Nanobody variants against the quinol monooxygenase YgiN

Our target is YgiN, a quinol monooxygenase from Actinomycetes. The site we are looking at combines a helical stretch, a neighbouring strand and a few loop residues, and the binder is a nanobody. All the structures and binding outcomes here come from computation, and none has been measured.

Here is the target: MAHTALLHVTAKPGRGSEVISYYQATLSATRSRPGLIGLRVVRNVEDVNKFLLIEQWDSKADQAAYAEWRSTTPEVMAAFGEMIDSFSLDWWDEVNA

And here is the starting nanobody: AVQLQASGGGFVQPGGSLRLSCAASGFTGKILQMMWFRQAPGKEREFVSAILWSLGATYYADSVKGRFTISRDNSKNTVYLQMNSLRAEDTATYYCAAIIRDYETWDFDIYWGQGTQVTVSS

Here is the predicted structure of the unmutated complex.
């Protein structure tokens, strides 16, 4: 059973293209992580600094292990503090519709 | 509400030392990591240091390696930054930040403190 996480990312004003470049450089490693089933990156149509990563994982524990691993990477720490205003991740159940 | 209360800033001569602290409160969750950033007037905020909460692993920006030491007290949900051999270019407002995962939902967010001023002047 897949678990859906939505990672909300807000870039600093004018820095949305840097977030795109960052993900272009880093997401191949992410797609190789144990338990990641699917990953899509989308940008808000009204605010070009807002991004959403739609992640499907085998388990929440797999995402938690990935997030901890990513946080130890110097590029993540730099990008996190220097190009973004905020981020958050929440979990969503799939509904039968 | 989550609060990050930073303190310990002040005025110090070059070569001096200061110790910053930041206590996290107002949450029901697990701290995943805590971090220090700084911002000088007219400059962008920059990363200074981070500590992974459970493992205690530490990371430093190159400009502060060997001079700054991050540490934590798990029982007080508090992170510290020991700043030695301070230089004029270390003058900035220092901000702490925390990534906190909710115990029940596994959601996580980043939270920011208001900052504490560090001024290094001869």
């Amino acid at each position: 059973m897949a678990h859906t996480a939505l990672l909300h990312v807000t870039a600093k004003p004018g820095r949305g293209s840097e977030v795109i470049s960052y993900y272009q450089a880093t997401l191949s490693a992410t797609r190789s992580r144990p338990g990641l089933i699917g990953l899509r990156v989308v940008r808000n149509v009204e605010d070009v600094n807002k991004f959403l990563l739609i992640e499907q994982w085998d388990s929440k524990a797999d995402q938690a292990a990935y997030a901890e691993w990513r946080s130890t990477t110097p590029e993540v720490m730099a990008a996190f503090g220097e190009m973004i205003d905020s981020f958050s991740l929440d979990w969503w159940d799939e509904v039968n519709a | 509400a989550v609060q990050l209360q930073a303190s310990g800033g002040g005025f110090v001569q070059p070569g001096g030392s200061l110790r910053l602290s930041c206590a996290a409160s107002g949450f029901t969750g697990k701290i995943l990591q805590m971090m220090w950033f700084r911002q000088a007037p007219g400059k962008e905020r920059e990363f200074v240091s981070a500590i992974l909460w459970s493992l205690g692993a530490t990371y430093y920006a190159d400009s502060v390696k060997g001079r700054f030491t991050i540490s934590r007290d798990n029982s007080k949900n508090t992170v510290y930054l020991q700043m030695n051999s301070l230089r004029a270019e270390d003058t900035a407002t220092y901000y702490c930040a925390a990534i906190i995962r909710d115990y029940e939902t596994w959601d996580f967010d980043i939270y920011w403190g208001q900052g504490t001023q560090v001024t290094v002047s001869s």

Residues are numbered sequentially along each chain, without an antibody numbering scheme. At the start, the binder's CDR3 lies along the target strand from F87 to W91, while CDR2 meets the helical stretch at S71 and T72. Each variant is made from the best design so far, which we call the working design, and is compared with it.

Variant 1. We begin in CDR2 with L52F, where the leucine rests against the target's S71 and T72. Introducing L52F greatly increases the binder's predicted affinity, and the mutation enters the working design. The phenylalanine keeps target S71 and trades T72 for P74 and M77, while binder Y59 picks up target A78. Proline and methionine offer a nonpolar surface, which the larger ring probably covers better.

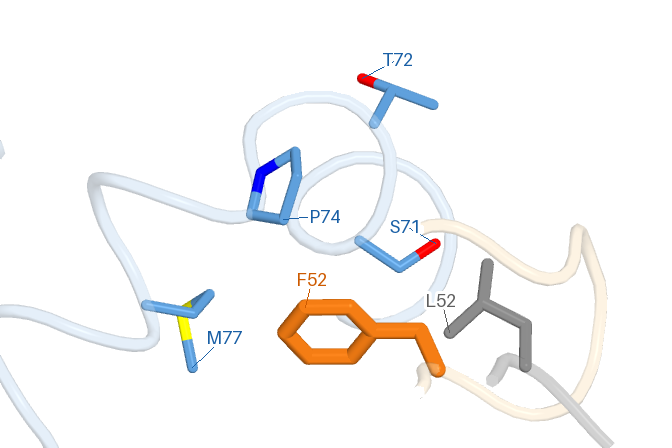
L52F, with the old side chain in gray, the new one in orange, and target residues S71, T72, P74 and M77 in blue. These views use one predicted model apiece and draw its polar contacts as dashes; the text goes by what most predictions agree on, which may be fewer bonds.

Variant 2. Now to CDR3 and F108W. The phenylalanine touches the target's L7, F87, S88 and L89, and its backbone hydrogen-bonds to that of L89. In the presence of F108W, predicted binding is diminished, so F108 stays. Tryptophan keeps the backbone bond and reaches target A67, but gives up L7 and S88, and binder R101 loses its hydrogen bond to target Q63. The bulkier ring may crowd this spot.

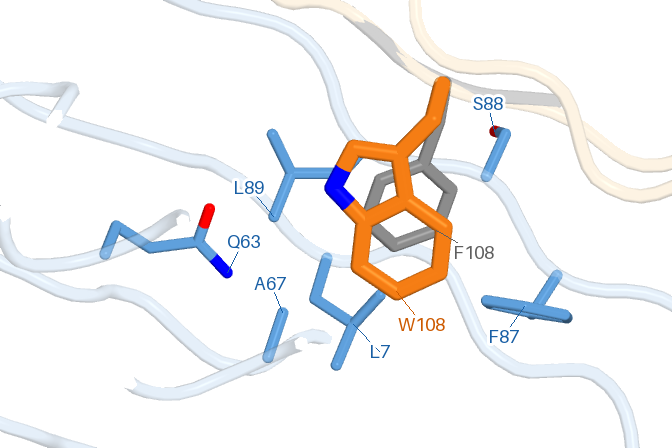
F108W among target residues L7, Q63, A67, F87, S88 and L89.

Variant 3. F108L replaces the same ring, lying against target L7 and the strand, with a smaller aliphatic side chain. Modelled engagement of the target is about unchanged, and the working design keeps its phenylalanine. Leucine packs only against target F87 but preserves the backbone bond to L89, which suggests that the ring's extra contacts bring little net benefit.

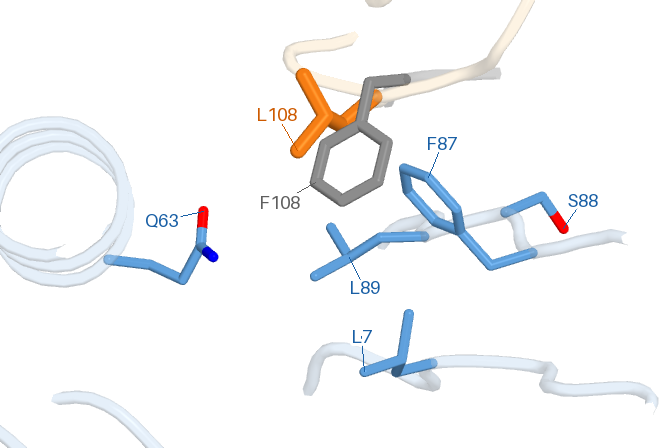
F108L with target residues L7, Q63, F87, S88 and L89.

Variant 4. I99K + D107M changes two CDR3 residues. The isoleucine leans on target F87, while the aspartate touches target D90 and hydrogen-bonds to the backbone of W91. Carrying this pair, the binder is predicted to interact far more weakly than the working design, so we leave it behind. It cannot be placed reliably on the target. A charge beside a nonpolar ring could be costly, as could the loss of a hydrogen-bonding side chain, but we cannot separate the two.

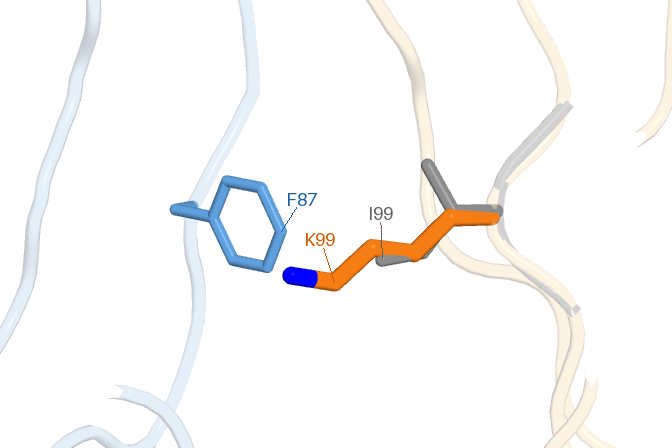
I99K beside target F87, with the variant laid onto the earlier design's pose.

Variant 5. Back in CDR2, we have F52N + A57I. The phenylalanine covers target S71, P74 and M77, and the alanine only grazes S71 and P74. This variant is a keeper, predicted to bind better, and both mutations go forward. N52 hydrogen-bonds to target S71 and sits against S71 and T72, while I57 also meets T72. A polar bond with a larger nonpolar neighbour may suit this mixed surface, though neither mutation can take the credit alone.

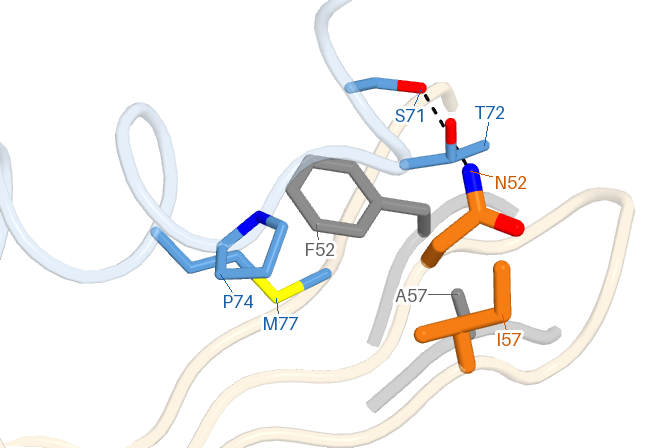
F52N + A57I facing target residues S71, T72, P74 and M77.

Variant 6. R101E reverses a charge in CDR3, where the arginine hydrogen-bonds to target Q63 and lies against A64. R101E appears highly detrimental to predicted binding and is set aside. No dependable model of the complex emerges, so we have no new contacts to read. One possibility is that another negative charge is poorly tolerated in an already acidic loop, facing a site with acidic residues of its own.

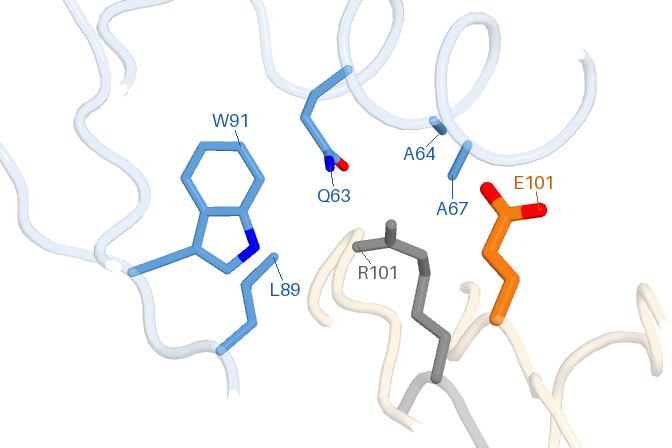
R101E with target residues Q63, A64, A67, L89 and W91.

Variant 7. N52T + R101N alters two hydrogen-bonding residues, the asparagine that bonds to target S71 and the arginine that bonds to target Q63. Introducing the pair sharply decreases predicted affinity, and the working design stands. The binder's position on the target becomes uncertain. Both replacements are polar but shorter, so they may fall short of their partners, although we cannot tell which matters more.

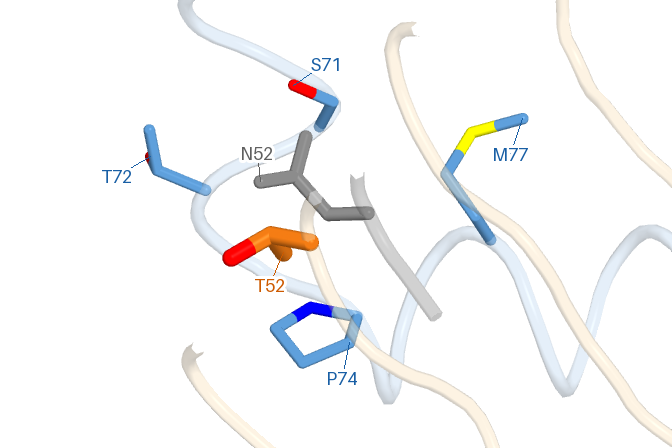
N52T near target residues S71, T72, P74 and M77.

Variant 8. D107L changes the CDR3 aspartate that touches target D90 and bonds to the backbone of W91. With D107L present, modelled binding is diminished, so we keep the aspartate. Leucine still touches D90, but its side chain cannot form the hydrogen bond, and binder F108 shifts from target L7 toward A67. This spot beside the strand seems to prefer a polar group.

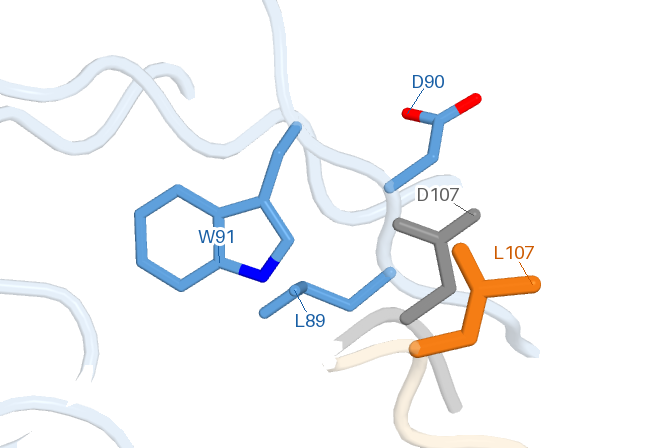
D107L alongside target residues L89, D90 and W91.

Variant 9. S54D + R101K takes a CDR2 serine that hydrogen-bonds to target E68, together with the arginine at target Q63 and A64. Predicted engagement of the target wanes steeply, and neither mutation is kept. There is no trustworthy bound structure to inspect. An aspartate next to E68 would plausibly be repelled, while lysine keeps the arginine's charge but changes its bonding geometry. Either could contribute.

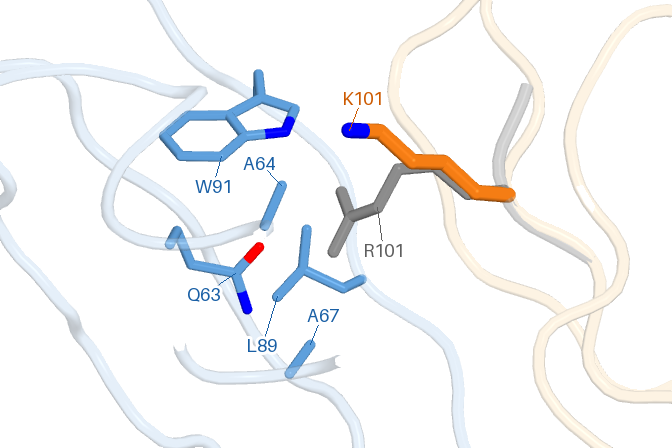
R101K with target residues Q63, A64, A67, L89 and W91, the variant being superimposed on the earlier design's pose.

Variant 10. F108L comes up again, now in a binder with N52 and I57. Here the phenylalanine touches target L7, F87 and L89. Carrying F108L, the binder forms a stronger predicted interaction than the working design, and takes its place. Leucine retains just the backbone bond to L89. Elsewhere, binder Q33 gains target P74 and M77, and binder E44 forms a salt bridge with target R15, although binder D107 loses its bond to target W91. Perhaps the smaller side chain lets the whole nanobody settle differently. Recall that this mutation is neutral in variant 3, so its value depends on the rest of the binder.

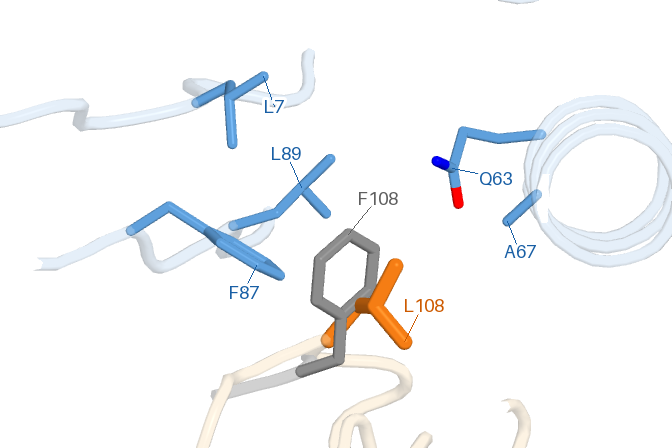
F108L among target residues L7, Q63, A67, F87 and L89.

Variant 11. I99V trims the CDR3 isoleucine that rests on target F87. The prediction is no real gain and no real loss, and I99 stays. Valine still reaches F87, and binder I110 adds a backbone hydrogen bond to that same residue. Either branched nonpolar side chain seems sufficient here.

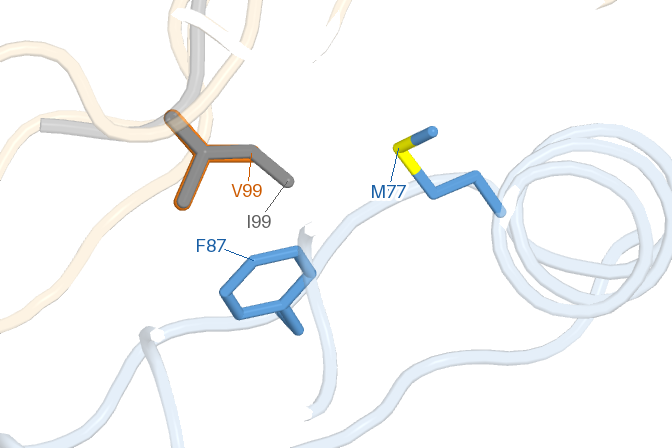
I99V with target residues M77 and F87.

Variant 12. Q33F + Y59N spans CDR1 and CDR2. The glutamine touches target P74 and M77, and the tyrosine lies over P74, E75 and A78. The pair appears inconsequential for predicted binding and is not carried forward. F33 now meets target S71 and F80, and N59 meets M77. In the framework, binder R45 gains a salt bridge to target D85 as binder E44 loses its own to target R15. The gains and losses may simply cancel.

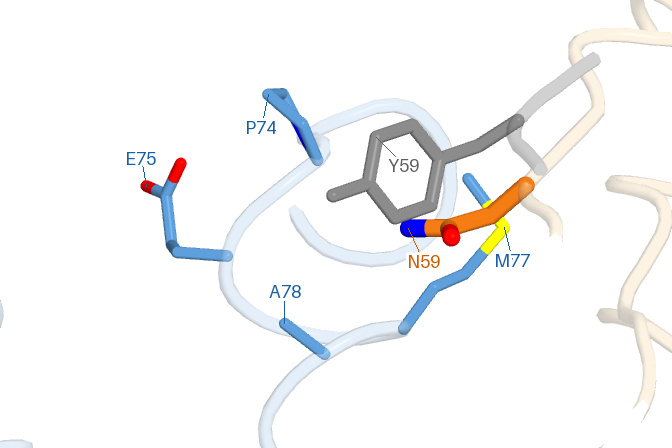
Y59N beside target residues P74, E75, M77 and A78.

Variant 13. D109Q removes a charge from the CDR3 residue lying against target S88. Introducing it leaves computed affinity essentially unchanged, so the aspartate remains. Glutamine makes the same contact, and binder I110 gains a backbone bond to target F87. The negative charge here looks dispensable.

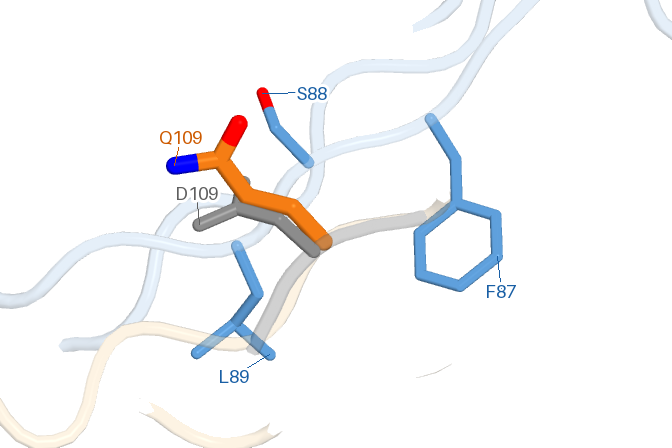
D109Q along target residues F87, S88 and L89.

Variant 14. W106Y swaps aromatics in CDR3, where tryptophan nestles against target K60, A61, A64 and W91. In the presence of W106Y, predicted binding is about the same, and we stay with tryptophan. Tyrosine keeps K60, A64 and the backbone hydrogen bond to W91, but no longer packs against A61 or W91. The smaller ring apparently covers enough of this patch.

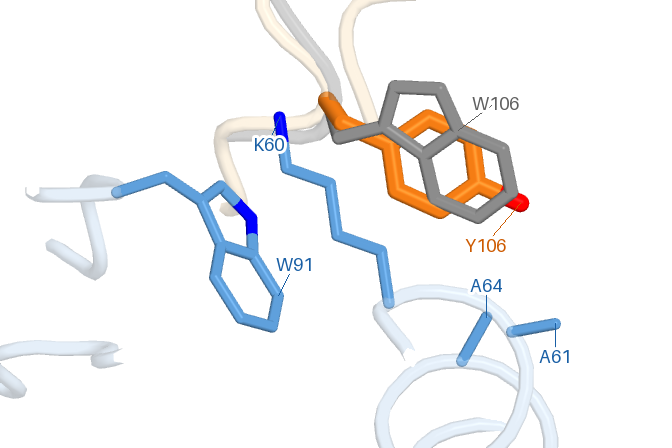
W106Y among target residues K60, A61, A64 and W91.

Variant 15. L55N + R101S changes a CDR2 leucine on target T72 and the arginine at target Q63 and A64. Modelled engagement falls off sharply, and the working design is retained. N55 only brushes T72, and S101 finds no lasting partner. Binder I57 also loses target T72, and binder N52 its packing against target S71. A loosening of CDR2 may be responsible, but this variant alone cannot divide the blame.

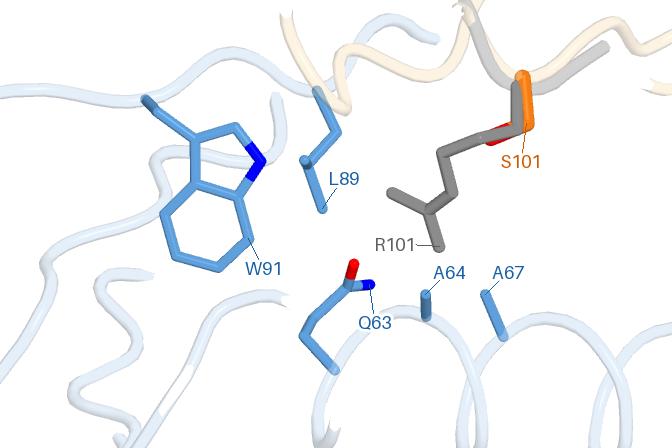
R101S, from L55N + R101S, with target residues Q63, A64, A67, L89 and W91.

Variant 16. I57S + W106G replaces the isoleucine on target T72 and P74 and the tryptophan on target K60, A61, A64 and W91. Carrying both, the binder has a far weaker predicted interaction than the working design, so neither is kept. S57 makes only glancing contact with target M77, and G106 holds just the backbone bond to W91. Lost nonpolar packing is the likely cost, perhaps along with glycine's flexibility, though each mutation's share is unknown.

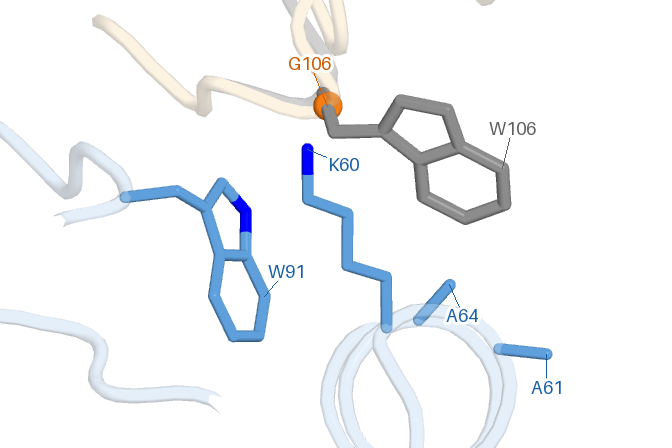
W106G facing target residues K60, A61, A64 and W91.

Variant 17. Now R101S comes by itself, replacing the arginine that bonds to target Q63 and touches A64. This variant is predicted neither to gain nor to lose appreciably, and R101 stays. Serine makes no stable contact, while binder L108 picks up target F87. So the arginine is dispensable in this design, and the loss in variant 15 points to L55N, alone or in combination with R101S.

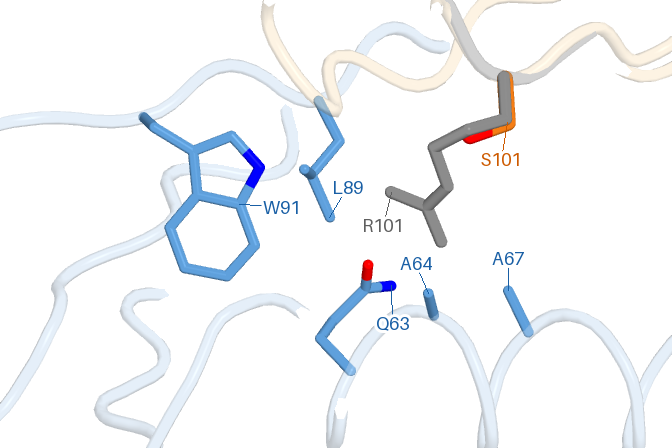
R101S alone, with target residues Q63, A64, A67, L89 and W91.

Variant 18. L108I moves the branch point of a CDR3 residue whose contact is its backbone bond to target L89. L108I appears to matter little for predicted binding, and leucine is retained. The backbone bond persists, binder D107 regains its bond to target W91, and binder L32 loses target A67. The exact shape of this aliphatic side chain seems unimportant.

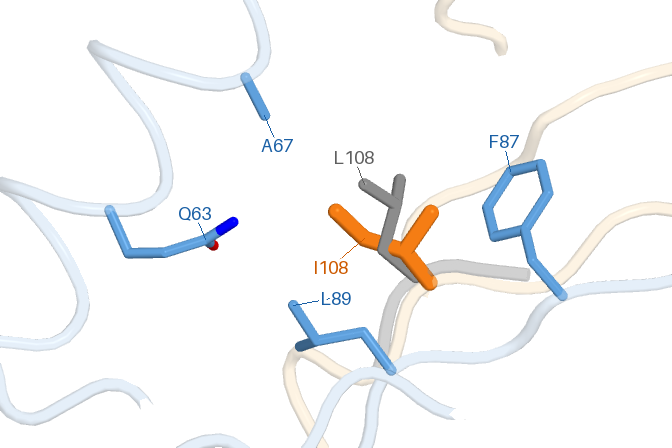
L108I with target residues Q63, A67, F87 and L89.

The best design of the series is therefore variant 10. It differs from the start by L52N + A57I + F108L and is predicted to bind far better, with a confidently modelled interface.

Here is its sequence: AVQLQASGGGFVQPGGSLRLSCAASGFTGKILQMMWFRQAPGKEREFVSAINWSLGITYYADSVKGRFTISRDNSKNTVYLQMNSLRAEDTATYYCAAIIRDYETWDLDIYWGQGTQVTVSS

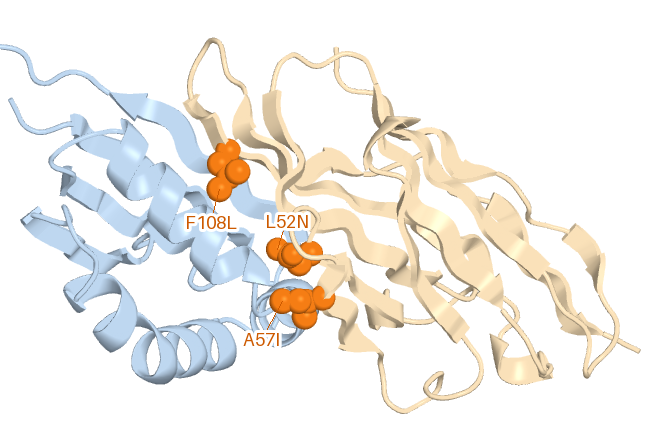
The whole final complex, with the target in pale blue, the binder in pale orange, and the side chains changed by L52N + A57I + F108L as orange spheres.

So what does this target want? At its helical surface, from S71 to A78, the predictions favor a CDR2 that combines hydrogen bonding with nonpolar cover: N52 bonding to target S71, with L55 and I57 over T72. With alanine at binder position 57, phenylalanine at 52 is much preferred to leucine.

Along the target strand, they favor a CDR3 that pairs its backbone with L89 and carries leucine or isoleucine at 108. The rest of that loop is well served by isoleucine or valine at 99 against target F87, tryptophan or tyrosine at 106 against target K60 and A64, and aspartate at 107. Binder position 109 accepts glutamine, and 101 accepts serine in the final design.

The predictions argue against tryptophan at 108, leucine at 107 and, especially, glutamate at 101. With less certainty, because the mutations come in pairs, they also warn against a charge at 99, an acid at 54 beside target E68, and stripping the nonpolar side chains from binder positions 55, 57 and 106.